Researcher: How does a nanobody grip a site where charged and oily side chains lie side by side on helices and loops? The target is a PF12512 family protein from Burkholderiaceae, and both chains are numbered sequentially.

Target: MNEYTITDIENAINYWRSRQAATDDFAVCPRARVLADVYGPMIYHQRERVDARNLTAEQNEAIGLALAQKELF

Starting nanobody: QVQLQESGGGLVQAGGSLRLSCAASAAIFRDYFIGWYRQAPGKERAAAAAAFPDGGTYAADSVKGRFTISRDNAKNTVYLQMNSLKPEDTAVYYCAAGFVLTSPPDYWGQGTQVTVSS

Computed backbone of the complex, before any changes:
């Protein structure tokens, strides 16, 4: 059973934002945007961890891909 | 180009209240947390409170219970209601927008002075 720490969420958000192509537009990468929905409640409720079973498929994919890519470096 | 416009600072006596406003562009308001950072003389700029697009909020321990942050979706504006003000709250307050609280915000306002006299 997977849990993610708030640091994992922050790292995943930063990963996706760093890969966003430079543009004149203020649009945020979709994967970073769906992870912001995990992050805000964690901050508000002072939660250090979140259960992956409580996340959407899109959120889990975004976190999983980001953490896997970070481990290769 | 101005993406964040704060207002509402001023001089207030200790125990008093003040309300800060931050108007943001629609794109920033929709996707970014918007919050308030403050810098007292000789101190580092530090997060005081933030409101997230999903309705979540953050408040530093030093202001919990005294400062309330809220969003007005119709006006793309974030408000900071500051009650029970103390001289220690004296600082320049900056509206800021970002994504991760532990990283520097992407956008900053010009700052508004709040002075709390004894």
């Amino acid at each position: 059973m997977n849990e993610y720490t708030i640091t994992d969420i922050e790292n995943a958000i930063n990963y996706w934002r760093s890969r966003q192509a430079a543009t004149d537009d203020f649009a945020v990468c979709p994967r970073a945007r769906v992870l912001a929905d995990v992050y805000g409640p964690m901050i508000y409720h002072q939660r250090e961890r979140v259960d992956a079973r409580n996340l959407t498929a899109e959120q889990n994919e975004a976190i999983g891909l980001a953490l896997a890519q970070k481990e290769l470096f | 180009q101005v993406q964040l416009q704060e207002s509402g600072g001023g001089l207030v006596q200790a125990g008093g209240s003040l309300r800060l406003s931050c108007a943001a562009s629609a794109a920033i308001f929709r996707d970014y947390f918007i919050g308030w950072y403050r810098q007292a003389p000789g101190k580092e700029r530090a997060a005081a409170a933030a409101a997230f697009p999903d309705g979540g909020t953050y408040a530093a321990d030093s202001v919990k219970g005294r400062f309330t942050i809220s969003r007005d979706n119709a006006k793309n504006t974030v408000y900071l209601q500051m009650n029970s003000l103390k001289p220690e709250d004296t600082a320049v307050y900056y509206c800021a927008a970002g994504f991760v609280l532990t990283s520097p915000p992407d956008y900053w306002g010009q700052g508004t002075q709040v002075t709390v006299s004894s």

Modeller: It has to cover the oily patches while giving buried polar groups a partner. All structures and binding outcomes here are predictions, with no measured affinities behind them.

Researcher: What does D to N at position 54, in the nanobody's CDR2, do?

Modeller: The predicted effect is positive, and this mutant becomes the current lead. D54 lies against target P41, close to the like charge of target D37. Asparagine only grazes that area, so the gain probably comes from removing repulsion.

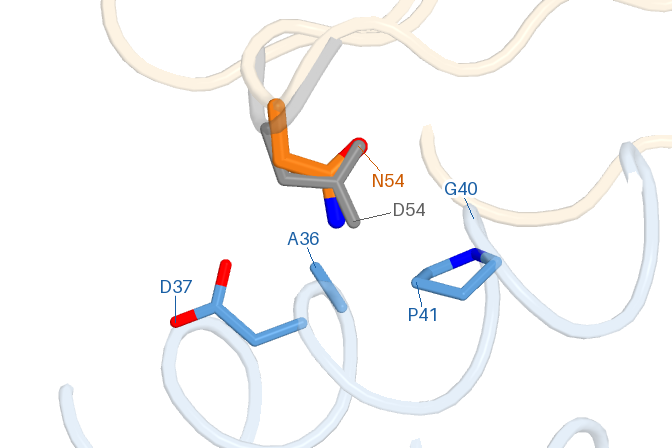
D to N at position 54 near target D37 and P41, with the old side chain gray, the new one orange and target residues blue. Each close-up shows one of several predicted models, with close polar atoms joined by dashes; the text goes by what most predictions agree on, which may be fewer bonds.

Researcher: What about T to F at position 57, L to Y at 101 and T to K at 102 together?

Modeller: Computed binding goes down sharply, and the model cannot place the mutant reliably. In the lead, T57 brushes target I43 and Y44, L101 meets Y39 and I43, and T102 hydrogen-bonds to E10. No single swap can be blamed.

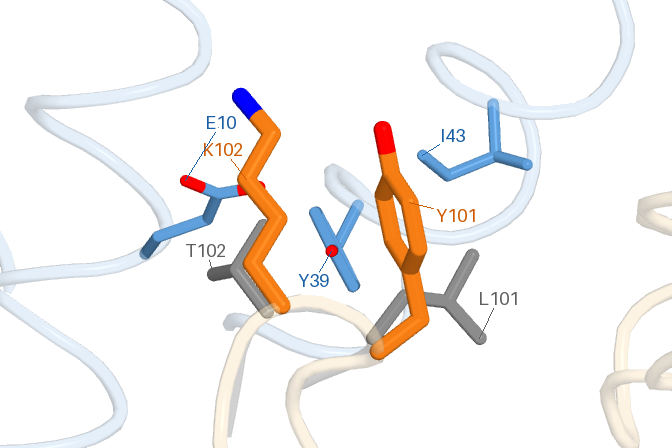
L to Y at position 101 and T to K at 102, with target E10, Y39 and I43.

Researcher: And T to N at position 102, in CDR3?

Modeller: It scores far below the current lead. Asparagine keeps both the hydrogen bond and the packing with target E10, so the contacts do not explain the drop.

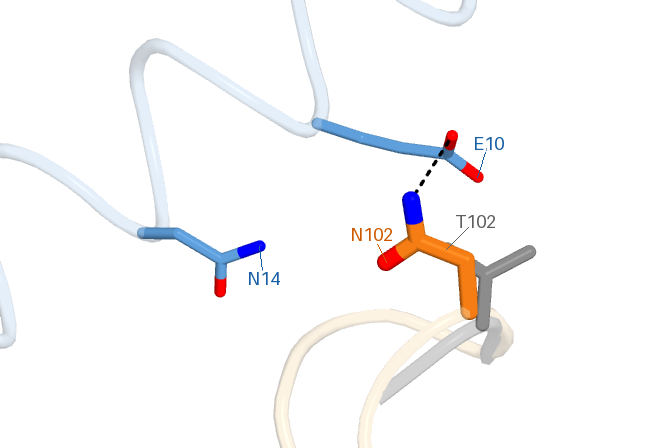
T to N at position 102, with target E10 and N14.

Researcher: How does G to F at position 56, in CDR2, fare?

Modeller: It is predicted to bind more tightly and is carried forward. Glycine hardly reaches target Y44, whereas the ring rests on G40, P41 and Y44. It seems to cover a nonpolar patch previously left open.

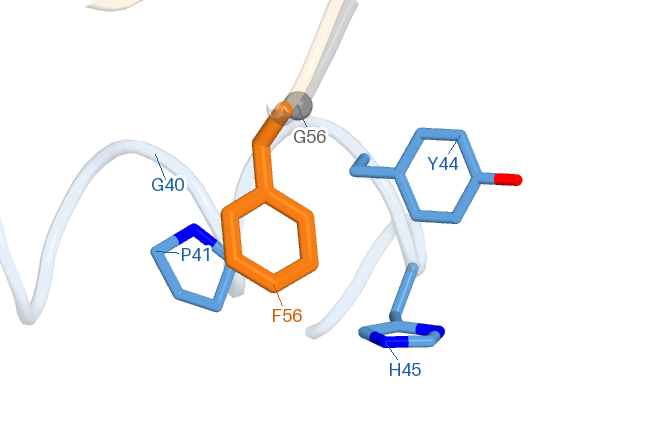
G to F at position 56, with target G40, P41 and Y44.

Researcher: What follows from D to N at position 106, in CDR3?

Modeller: Computed binding goes down. D106 forms a salt bridge with target R17, which the neutral amide only skims. Nanobody Y32 now leans on R17, apparently without making up for the lost charge pair.

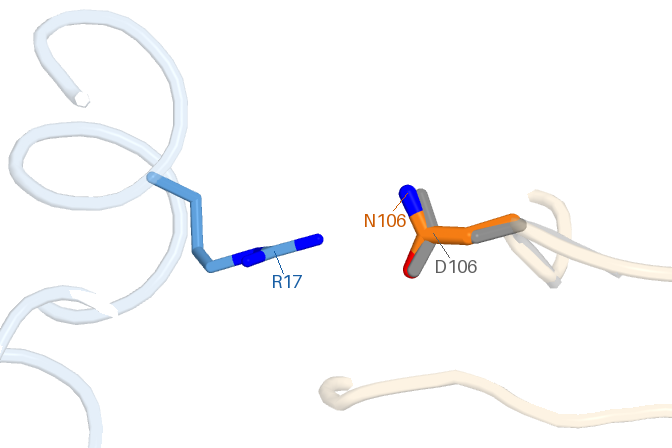
D to N at position 106, with target R17.

Researcher: What about F to I at position 52, in CDR2?

Modeller: The mutant is far less likely to bind, by the model. Phenylalanine spans target Y39, G40 and I43, but isoleucine misses Y39. Although nanobody F33 picks up that contact, D31 loses its packing on target R33 and F99 leaves A36. The smaller, branched side chain may unsettle the wider fit.

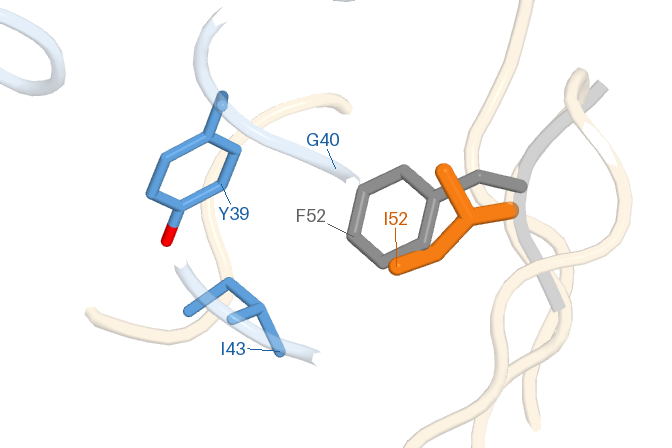
F to I at position 52, with target Y39, G40 and I43.

Researcher: And V to G at position 100, in CDR3?

Modeller: The predicted effect is strongly negative, with no dependable bound arrangement. Valine sits against target E10 and I13. Glycine removes that packing and may also loosen the loop.

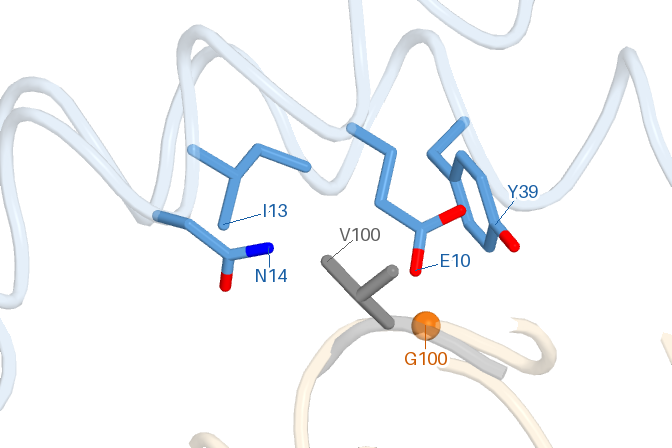
V to G at position 100, with target E10 and I13.

Researcher: What does Y to L at position 107, in CDR3, change?

Modeller: It scores about level, so the lead stays. Tyrosine lies on target F26, while leucine finds no lasting contact. Some packing disappears elsewhere, and nanobody R30 gains a backbone hydrogen bond to target R33. The ring appears dispensable here.

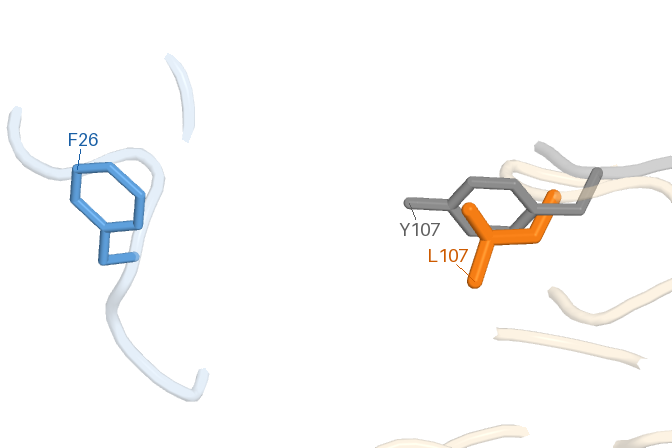
Y to L at position 107, with target F26.

Researcher: How about A to E at position 27, F to Y at 52 and V to D at 100?

Modeller: This mutant is predicted to bind much more weakly, and its placement is uncertain. In the lead, nanobody A27 touches target F26, F52 covers Y39, G40 and I43, and V100 meets E10 and I13. An aspartate beside E10 could be repelled, but the swaps cannot be separated.

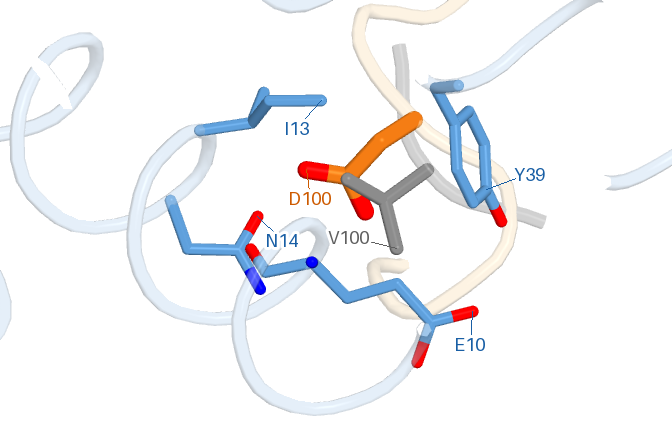
V to D at position 100, laid onto the earlier design's pose, with target E10 and I13.

Researcher: And V to N at position 100?

Modeller: It scores below the current lead. Asparagine hydrogen-bonds to target N14, Y39 and the backbone of E10, but gives up valine's packing on I13, and nanobody T102 loses its bond to E10. The new bonds probably fail to repay those losses and the cost of stripping water from an amide.

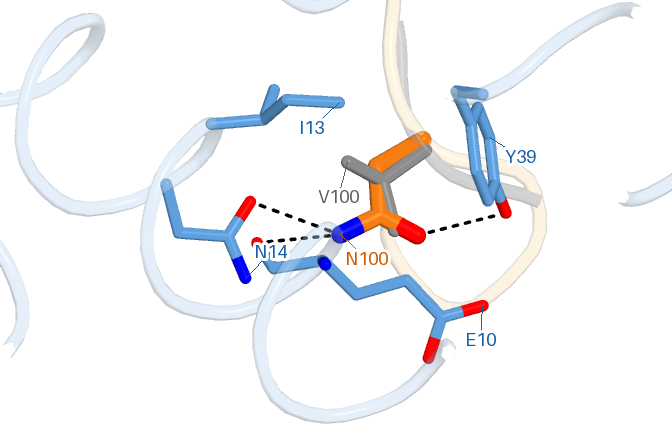
V to N at position 100, with target E10, I13, N14 and Y39.

Researcher: What happens with F to L at position 56?

Modeller: Computed binding falls steeply. Leucine still reaches target P41 and Y44 but loses G40. Glycine leaves a helix surface exposed, and a flat ring likely fits over it better than a branched side chain.

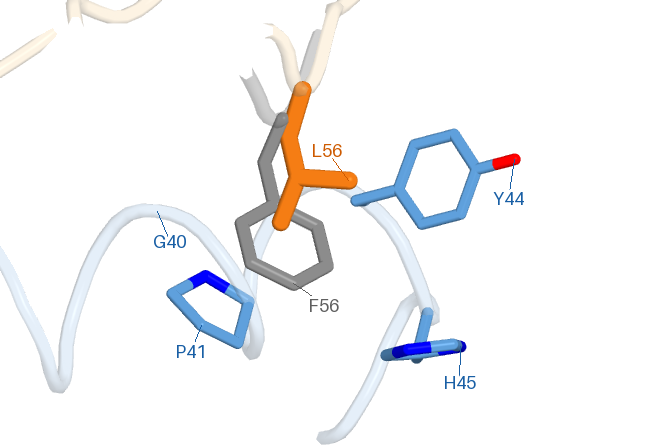
F to L at position 56, with target G40, P41 and Y44.

Researcher: And L to I at position 101, in CDR3?

Modeller: The predicted effect is neutral, and leucine stays. The backbone hydrogen bond to target Y39 survives, while packing shifts from I43 to Y39. Either isomer seems to serve.

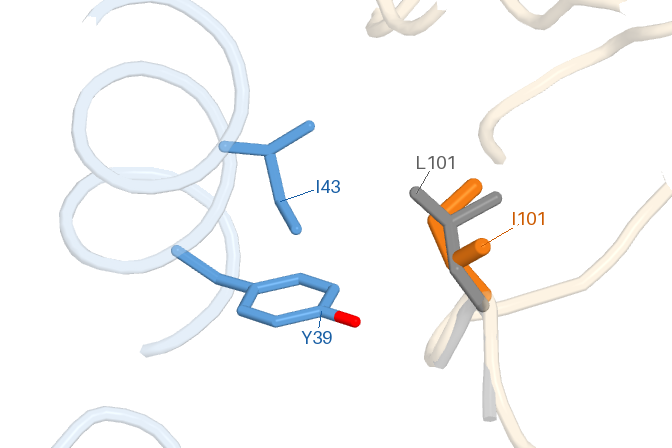
L to I at position 101, with target Y39 and I43.

Researcher: What about N to Y at position 54, Y to M at 58 and V to K at 100?

Modeller: Binding is much less likely, by the model, which settles on no trustworthy complex. In the lead, N54 grazes target A36, D37 and P41, Y58 rests on I43, and V100 on E10 and I13. Losing valine is a plausible cause, given the single swaps there, but the others may contribute.

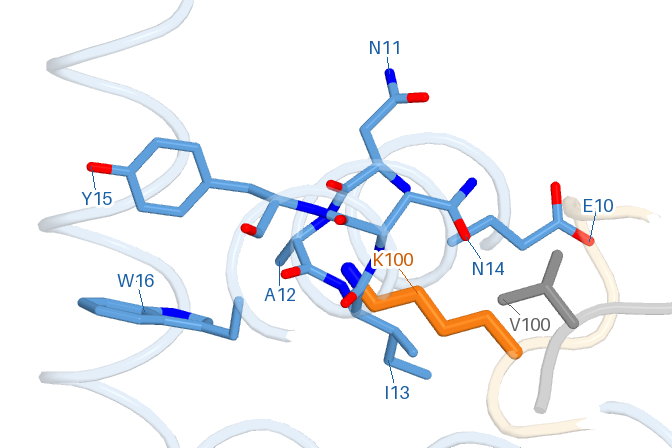
V to K at position 100, laid onto the earlier design's pose, with target E10, I13 and N14.

Researcher: How does T to K at position 102 do alone?

Modeller: Computed binding holds steady, so threonine stays. A salt bridge to target E10 replaces the hydrogen bond, apparently an even trade. That points to the swaps at 57 or 101 in the earlier triple mutant, although the lead has changed since.

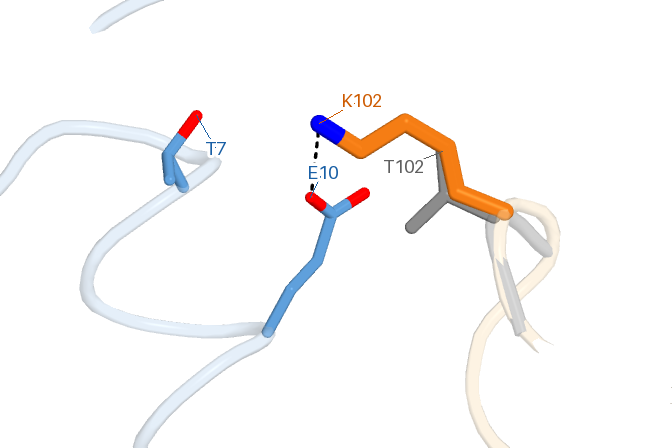
T to K at position 102, with target T7 and E10.

Researcher: What about Y to R at position 32, in CDR1, with F to W at 52 and F to L at 99?

Modeller: The mutant scores above the current lead and replaces it. R32 keeps tyrosine's packing on target V28 and adds a hydrogen bond to the backbone of F26. W52 covers Y39, G40 and I43 as phenylalanine does. L99 retains target I13, R17 and V28 but releases A32 and A36. Nanobody N54 also gains a hydrogen bond to target D37. The credit belongs to the combination.

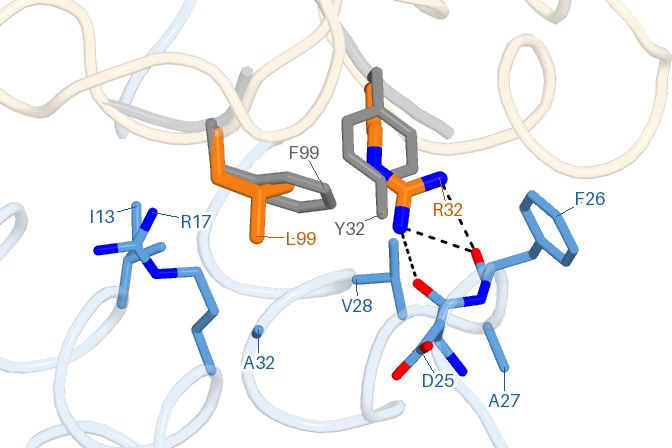
F to L at position 99 and Y to R at 32, with target I13, R17, F26 and V28.

Researcher: And Y to F at position 107?

Modeller: Predicted binding is essentially unchanged, and the swap is not kept. Both rings lie on target F26, so the hydroxyl seems to add little. Elsewhere, nanobody P53 comes against target R33.

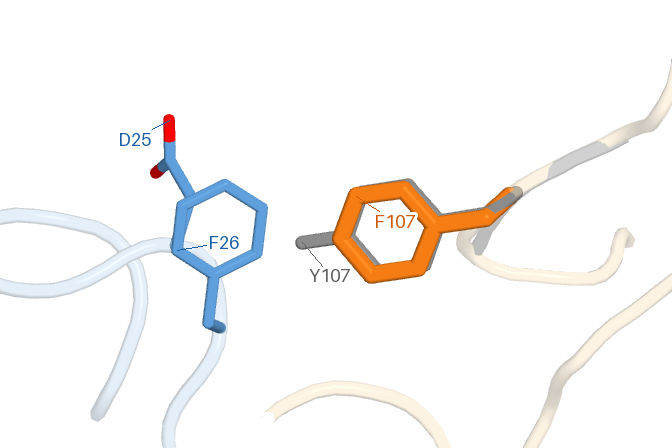
Y to F at position 107, with target D25 and F26.

Researcher: What of R to Y at position 32, S to Q at 103 and Y to F at 107 together?

Modeller: Computed binding goes up, making this the current lead. Y32 keeps the hydrogen bond to the target's F26 backbone and the packing on V28, so neither requires arginine. Q103 trades serine's hydrogen bond to target N14 for a light touch on N14 and R17, and F107 stays on F26.

Nanobody A27 shifts from target F26 to D25 and A27, and R30 gains a backbone hydrogen bond to target R33. Nanobody I28 leaves F26, and N54 loses a bond to target D37. The swap at 107 is neutral alone, but the contacts do not reveal what produces the gain.

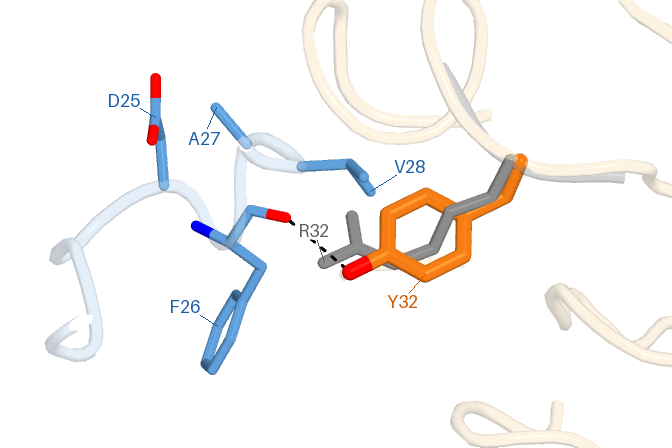
R to Y at position 32, with target D25, F26, A27 and V28.

Researcher: What does F to L at position 107 do?

Modeller: It scores about the same, so phenylalanine stays. Leucine reaches target F26 this time, nanobody Y32 joins it there, and W52 picks up target A36. Again, a ring seems optional at 107.

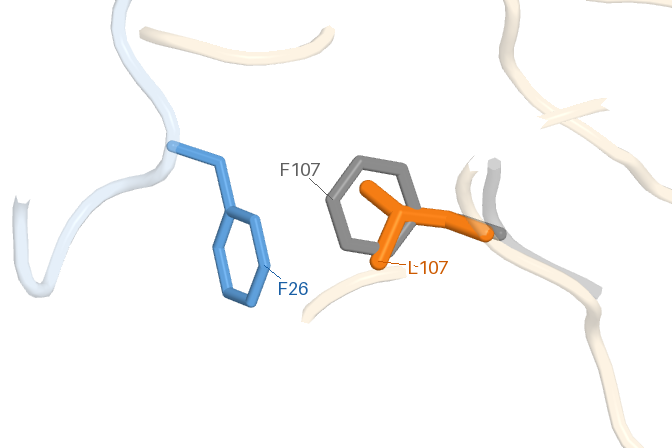
F to L at position 107, with target F26.

Researcher: And P to A at position 53, in CDR2?

Modeller: The predicted effect is negligible, and proline stays. It rests against target R33, which alanine scarcely reaches, so that contact probably contributes little.

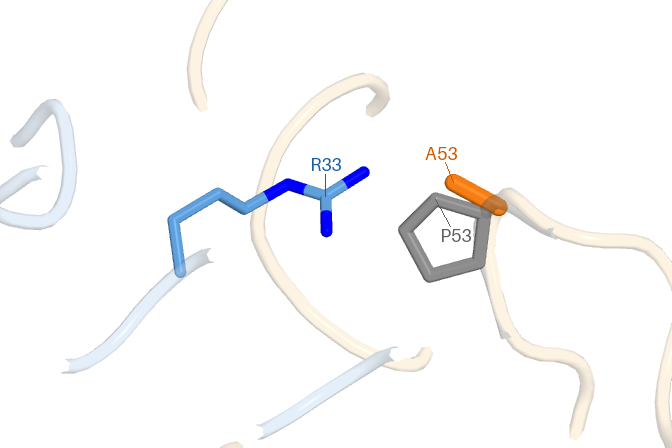
P to A at position 53, with target R33.

Researcher: Which design comes out best overall?

Modeller: The current lead, which is predicted to bind far more tightly than the start, with a confidently modelled interface. It carries W52, N54, F56, L99, Q103 and F107, with position 32 back at tyrosine.

Final nanobody: QVQLQESGGGLVQAGGSLRLSCAASAAIFRDYFIGWYRQAPGKERAAAAAAWPNGFTYAADSVKGRFTISRDNAKNTVYLQMNSLKPEDTAVYYCAAGLVLTQPPDFWGQGTQVTVSS

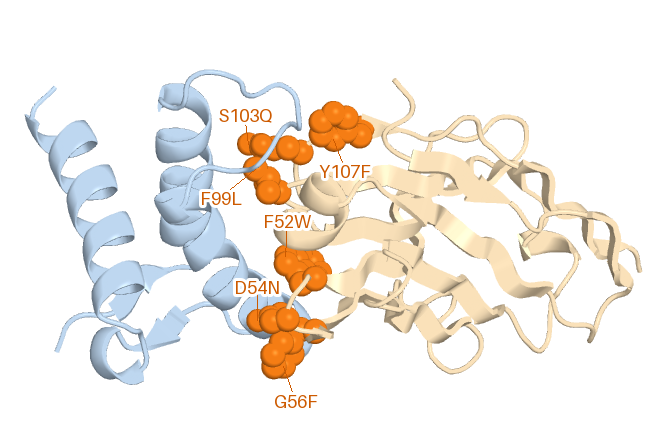
The whole final complex, with the target pale blue, the nanobody pale orange and side chains that differ from the start as orange spheres.

Researcher: So what does this target want from a binder?

Modeller: The predictions favor aromatic rings at nanobody positions 52 and 56, covering the target helix from Y39 to Y44, and valine at 100 against target E10 and I13. Around that core, they favor neutral asparagine at 54 beside target D37, and aspartate at 106 to pair with R17. Nanobody D31 also forms a salt bridge with target R33, though no swap tests it.

There is latitude elsewhere: leucine or isoleucine at 101, threonine or lysine at 102, proline or alanine at 53, and a ring or leucine at 107. The model disfavors isoleucine at 52, leucine at 56, a like charge at 54, glycine or asparagine at 100, and asparagine at 102 or 106. Charged residues at 100 are suspect too, although they appear only alongside other swaps.